# Substitutions in a minibinder against a Rieske domain-containing protein

The target was a Rieske domain-containing protein from Candidatus Curtissbacteria.

Target sequence: MPRVKVAFFNEIAEGGLKKVEAGGEPIALYKLGGQIYATSNTCTHEGCIIDENHQMHNDVVECTCHGSQFDIKTGAVILPPAIEPLKTYKTEVVGEEIYVEV

Starting binder: MSLEEYKAEFWRLARRMNPSAPKRERNRFHQELVYRFWRALLRQGGGELSEEARAFLKEAARLI

Predicted starting complex, target first:
Amino acid sequence: MPRVKVAFFNEIAEGGLKKVEAGGEPIALYKLGGQIYATSNTCTHEGCIIDENHQMHNDVVECTCHGSQFDIKTGAVILPPAIEPLKTYKTEVVGEEIYVEV
Amino acid sequence: MSLEEYKAEFWRLARRMNPSAPKRERNRFHQELVYRFWRALLRQGGGELSEEARAFLKEAARLI
């Protein structure tokens, strides 16, 4: 599967989120415990833009539009009104670069 | 409680929402109601939602 360079590792603060695009898809990148995770940047409830409307709680991202919460590692719903999980993407850090498989 | 009984109860309670309340309060009421039924259905399903329960909750989660 093609991987796309999307960011530098040090662009993302620990416990933080950065929006990137890969393959025409908006993706949220998260750094937690020095690891990089990736989900869709579009909330599954009503399509709210997560990087612009979020709060981080360790391994949970809250979409502040309606309060849905998701596990950033698996995309699983932690708290509704979203019912469907976020799509997740495989990531790889090579040197100082972050790649995402799309 | 059967899924049909949960559906009926949800909509019965949803009709109690005050349409004149501020949007923030209506959203909170709606979220709390969806949360209550989401947890109940997860618990009944042993931590998983059946296809039918999932479809119901998606409908219930839409703001109306």

All structures and changes in binding were predicted by computer, and none was measured experimentally.

## Round 1

Binder tyrosine 35, which lay in helix 2 against target Leu79 and Pro80, was changed to proline. Predicted binding moved sharply downward relative to the starting design, which remained the template, the best design so far. The variant could not be placed reliably on the target. Proline lacks a backbone amide hydrogen and probably distorted the helix.

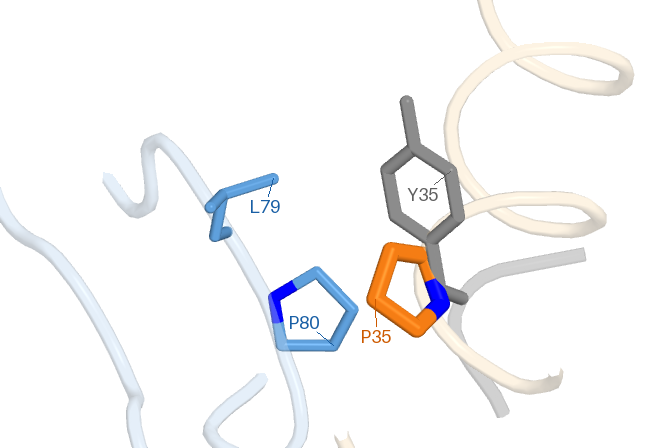
Tyrosine 35 to proline beside target Leu79 and Pro80, with the old side chain gray, the new one orange and target residues blue. Throughout, dashed lines are the polar contacts of just the one model drawn; the discussion ignores those that don't recur across predictions.

## Round 2

Glutamine 31 in binder helix 2 was changed to asparagine. It had hydrogen-bonded to the backbone of target Gly67 and Pro80 and rested on Pro81. Neither template nor variant was the better predicted binder, so glutamine stayed. The shorter Asn31 only grazed target His66, Pro80 and Pro81, but binder Ile64 gained contact with His66 and Pro81, perhaps compensating.

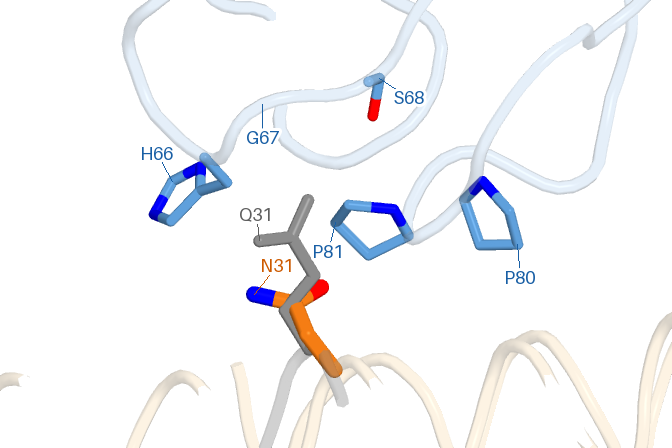
Glutamine 31 to asparagine, with target His66, Gly67, Pro80 and Pro81.

## Round 3

Binder valine 34, in helix 2 against target Pro80, was changed to leucine. The variant was predicted to rank above the template and replaced it. Leu34 reached both Pro80 and Pro81, and binder Ile64 settled against target His66 and Pro81, although binder Gln31 lost its hydrogen bond to target Gly67. Broader coverage of the proline rings may have helped in this sequence background.

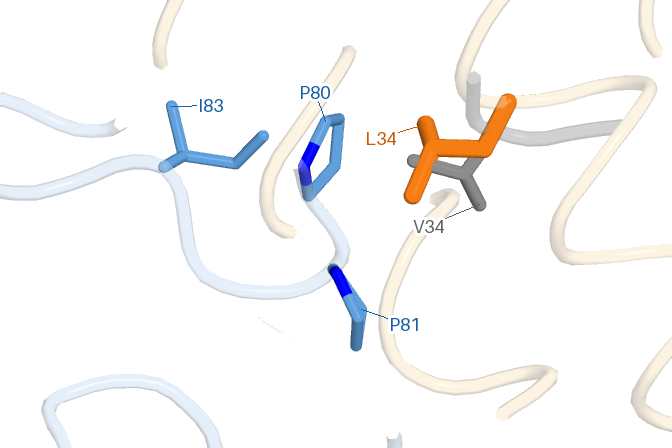
Valine 34 to leucine, with target Pro80, Pro81 and Ile83.

## Round 4

Binder tyrosine 35, which in the new template leaned only on target Leu79, was changed to phenylalanine. Modelled binding moved neither up nor down, and the template was kept. Phe35 touched both Leu79 and Pro80. The tyrosine hydroxyl apparently contributed little on this nonpolar patch.

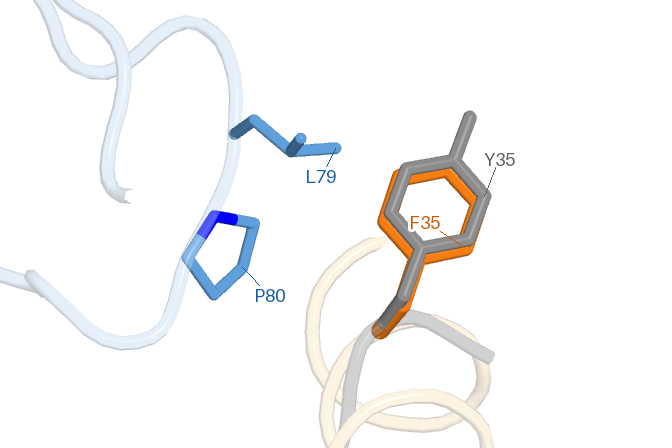
Tyrosine 35 to phenylalanine, with target Leu79 and Pro80.

## Round 5

Binder leucine 34, spanning target Pro80 and Pro81, was changed to isoleucine. Neither design emerged as the better binder in the prediction, so leucine stayed. Ile34 held only Pro80, while binder Trp38 gained contact with target Ile78. A different aliphatic shape of the same size seemed acceptable here.

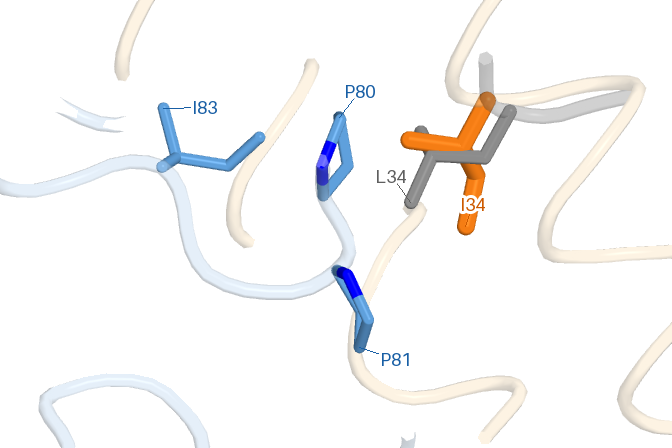
Leucine 34 to isoleucine, with target Pro80, Pro81 and Ile83.

## Round 6

Leucine 57 in binder helix 3, which sat against target Ile83, was changed to aspartate. The variant ranked far below the template in predicted binding and was dropped. No dependable bound arrangement emerged. A short, charged side chain probably could not replace the hydrophobic contact with Ile83.

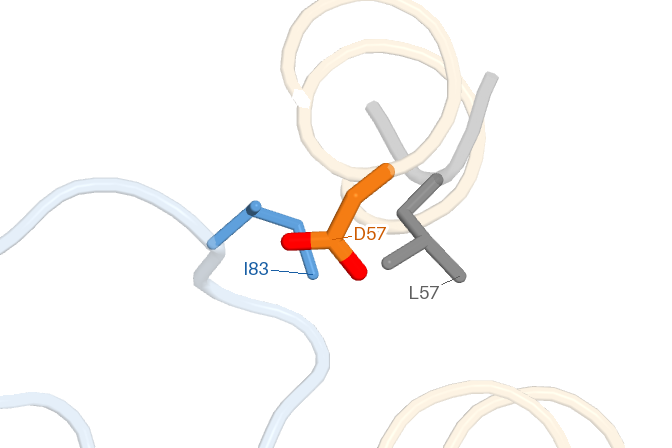
Leucine 57 to aspartate, overlaid on the template's pose, with target Ile83.

## Round 7

Binder arginine 54 was changed to alanine. From helix 3, the arginine had lain against target Glu84 and formed a salt bridge with it. Computed binding held roughly level, and the template stood. Ala54 merely brushed target Ile83 and Glu84, suggesting that this salt bridge was dispensable, perhaps because binder Lys58 also paired with Glu84.

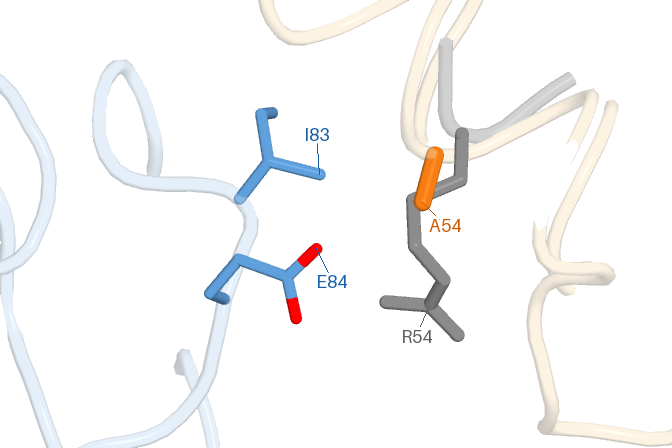
Arginine 54 to alanine, with target Ile83 and Glu84.

## Round 8

Binder asparagine 18, a loop residue with no lasting target contact, was changed to proline. Of the two designs, the better predicted binder was the variant, which became the template. Pro18 also made no consistent contact, and binder Arg54 lost its packing against target Glu84 while keeping the salt bridge. The contacts did not explain the gain, though proline may have stiffened the loop.

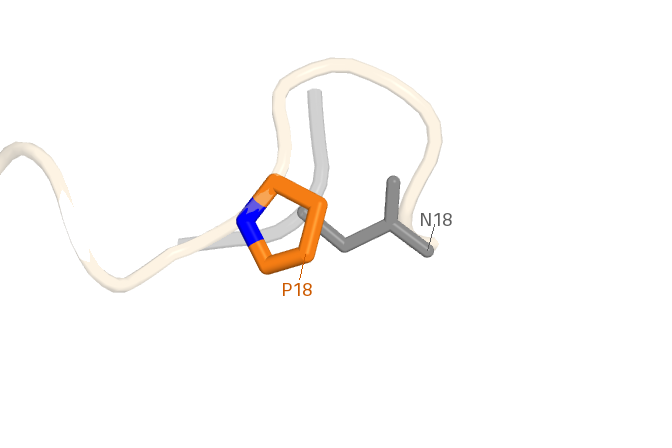
Asparagine 18 to proline, with no target residue near enough to show.

## Round 9

Binder arginine 54, still salt-bridged to target Glu84, was changed to lysine. The variant was predicted to rank alongside the template and was not adopted. Lys54 preserved the bridge and added contact with target Ile83. As with alanine, the choice of side chain here seemed to matter little.

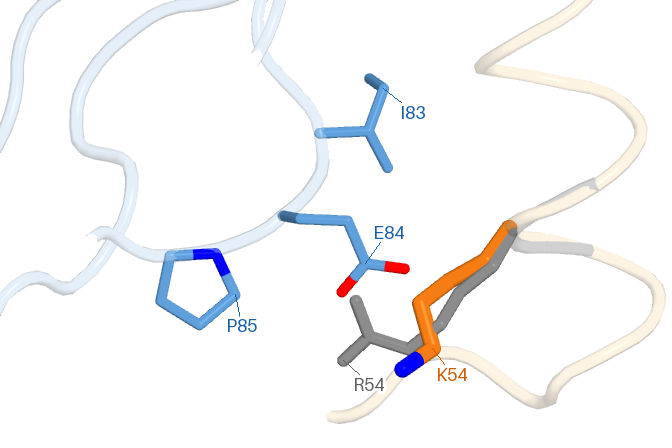
Arginine 54 to lysine, with target Ile83, Glu84 and Pro85.

## Round 10

Binder leucine 57, the partner of target Ile83, was changed to glutamate. Modelled binding fell steeply, so leucine was retained. The variant found no convincing position on the target. Extra length compared with aspartate did not help, which pointed to the cost of pressing a charge against a nonpolar side chain.

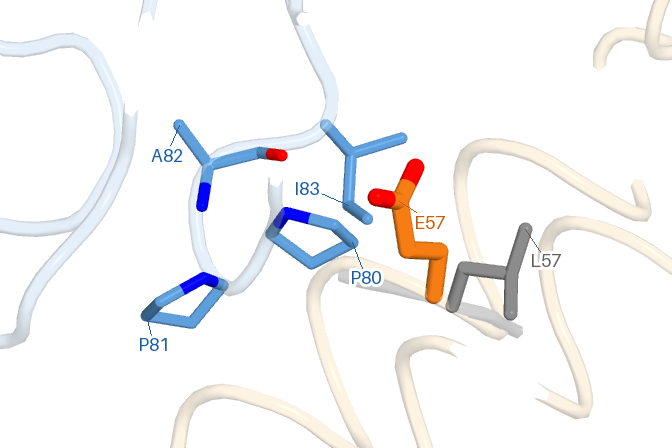
Leucine 57 to glutamate, overlaid on the template's pose, with target Pro80, Pro81, Ala82 and Ile83.

## Round 11

Binder leucine 49, a loop residue that just grazed target Ile83, was changed to tryptophan. The template was by far the better predicted binder and was kept. Yet Trp49 rested on Ile83, binder Gln31 regained its hydrogen bond to the target Gly67 backbone, and binder Tyr35 reached target Pro80. These added contacts did not account for the loss; the bulky ring may have strained the loop.

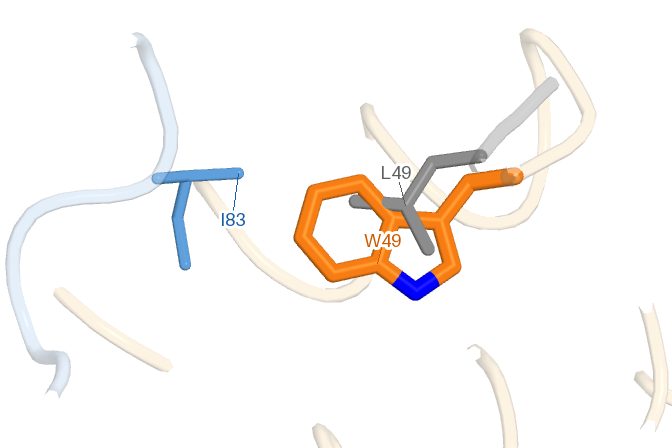
Leucine 49 to tryptophan, with target Ile83.

## Round 12

Lysine 58 in binder helix 3 was changed to tryptophan. It had lain across target Ile83 and Glu84, forming a salt bridge with the latter. The prediction placed the variant far below the template, and it was discarded. Trp58 still touched Glu84 but lost both the bridge and Ile83, while binder Tyr35 gained target Pro80. Lysine's slender chain and charged tip probably suited this mixed surface better.

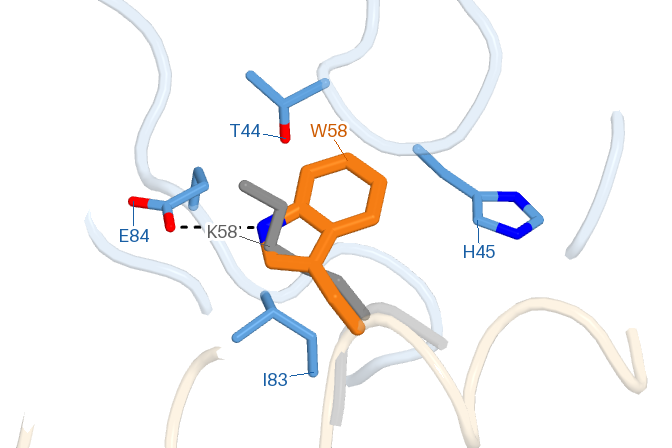
Lysine 58 to tryptophan, with target Thr44, His45, Ile83 and Glu84.

## Round 13

Binder leucine 34, resting on target Pro80 and Pro81, was changed to phenylalanine. Predicted binding moved far downward, leaving the template unchanged. The complex was too uncertain for contacts to be assigned. A rigid aromatic ring was probably too large for the space beside the prolines.

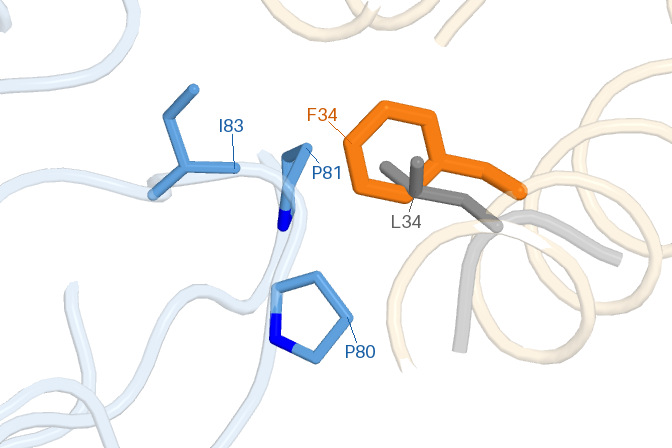
Leucine 34 to phenylalanine, with target Pro80, Pro81 and Ile83.

## Round 14

Alanine 61 in binder helix 3 was changed to glutamate. It had nestled against target Pro81, with its backbone hydrogen-bonded to target His45. The template was much the stronger binder in the model and stayed. No reliable docking was found for the variant, suggesting that a larger, charged side chain did not fit this close approach.

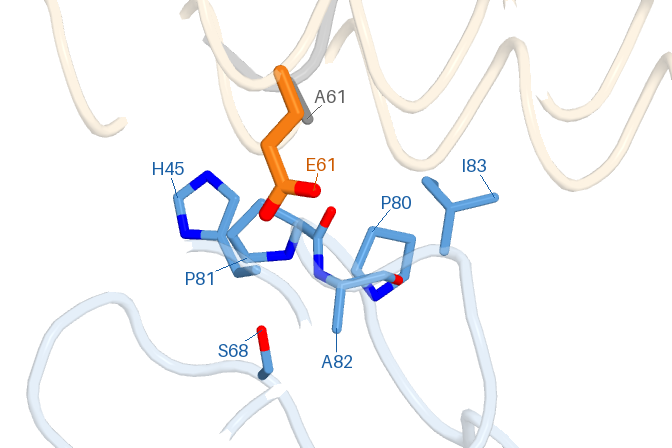
Alanine 61 to glutamate, overlaid on the template's pose, with target His45, Pro80, Pro81 and Ile83.

## Round 15

Binder tyrosine 35, in contact with target Leu79, was changed to isoleucine. The variant ranked above the template in predicted binding and took its place. Ile35 covered Leu79 and Pro80, while binder Gln31 gained packing against target Pro81, and binder Arg54 against target Glu84. Phenylalanine had also reached Pro80 without benefit, so the gain may have come from a compact side chain letting the helix seat better.

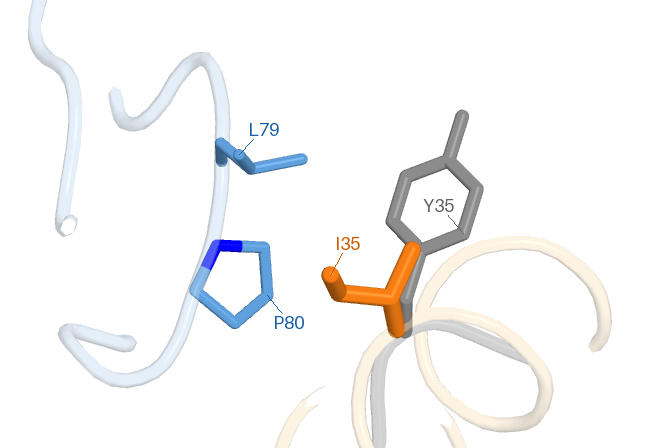
Tyrosine 35 to isoleucine, with target Leu79 and Pro80.

## Round 16

Binder proline 19, in a loop and without persistent target contact, was changed to glutamate. Computed binding went neither up nor down, and proline was kept. Glu19 did not engage the target either, which probably explained the tolerance.

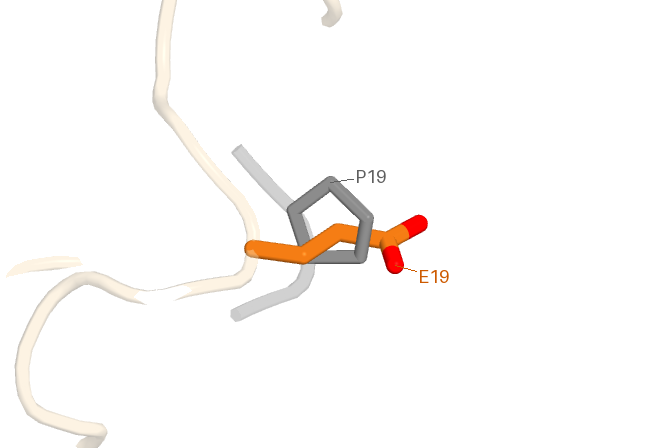
Proline 19 to glutamate, with no target residue near enough to show.

## Round 17

Binder leucine 34, on target Pro80 and Pro81, was changed back to valine. Neither design was predicted to bind better, and the template kept leucine. Val34 touched only Pro80. Leucine's earlier advantage apparently depended on context, fading once binder Pro18 and Ile35 were present.

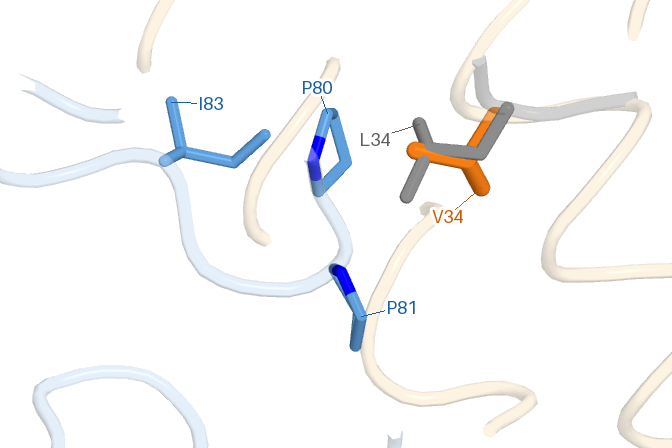
Leucine 34 to valine, with target Pro80, Pro81 and Ile83.

## Round 18

Binder alanine 61, which met target Pro81 and hydrogen-bonded through its backbone to target His45, was changed to leucine. The variant was predicted to rank far below the template and was set aside. It had no trustworthy bound position. Since a nonpolar replacement fared like glutamate, size was the likely problem.

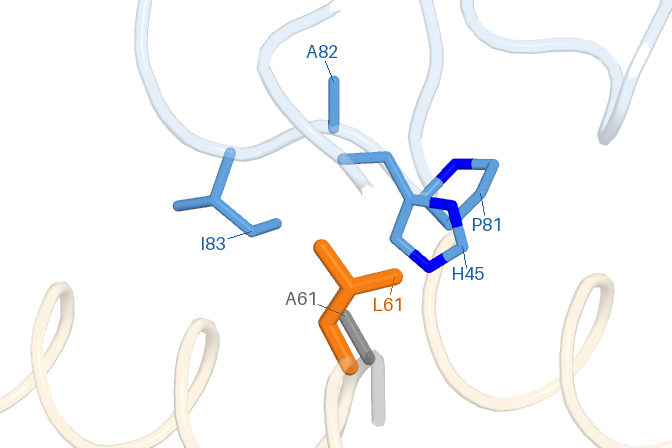
Alanine 61 to leucine, overlaid on the template's pose, with target His45, Pro81, Ala82 and Ile83.

## Round 19

Binder leucine 57, against target Ile83, was changed to lysine. Modelled binding dropped sharply, and the template was retained. The variant's placement was unresolved. Even with target Glu84 nearby, a positive charge did no better than a negative one, implying a need for hydrophobic contact here.

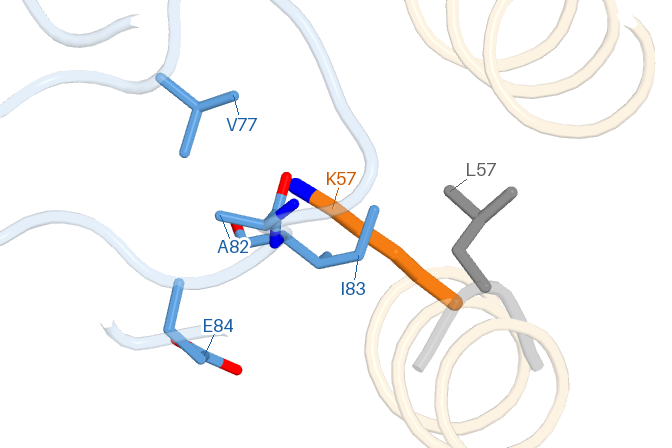
Leucine 57 to lysine, overlaid on the template's pose, with target Val77, Ala82, Ile83 and Glu84.

## The best design

The best design carried three substitutions: valine 34 to leucine, asparagine 18 to proline and tyrosine 35 to isoleucine. Its predicted binding was far better than that of the start, and its interface was modelled with confidence.

Final binder: MSLEEYKAEFWRLARRMPPSAPKRERNRFHQELLIRFWRALLRQGGGELSEEARAFLKEAARLI

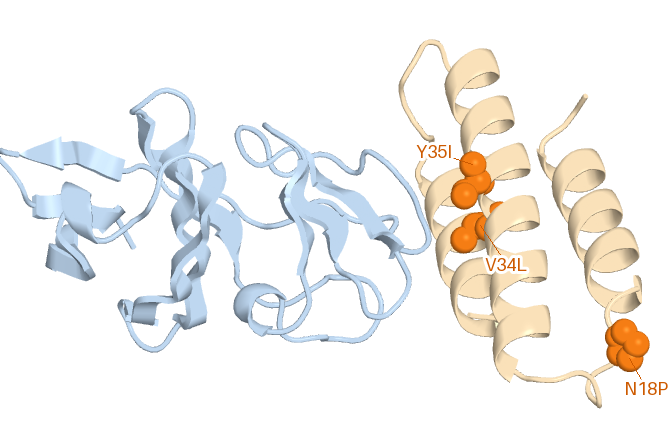
The final complex, with the target pale blue, the binder pale orange and side chains that differ from the start as orange spheres.

## What the predictions favored

The predictions favored nonpolar side chains along the target loop from Val77 to Ile83. In binder helix 2, Leu34 covered target Pro80 and Pro81, with isoleucine tolerated and valine comparable in the final background. At binder position 35, isoleucine suited target Leu79 and Pro80 better than tyrosine did. Binder Trp38 lay on target Val77, Ile78 and Pro80, and binder Ile64 on target His45, His66 and Pro81, though neither was varied.

In helix 3, the preferred residues were a hydrophobic Leu57 against target Ile83, a slender, positive Lys58 pairing with target Glu84, and a small Ala61 beside target His45 and Pro81. Binder Arg54 was replaceable despite its salt bridge. Binder Gln31, which ended up hydrogen-bonded to the backbone of target His66 and Pro80, had tolerated asparagine in the starting design. Away from the interface, proline was preferred at binder position 18.

The predictions argued against proline at binder position 35, phenylalanine at 34, a charge at 57, larger side chains at 61, and tryptophan at 49 or 58.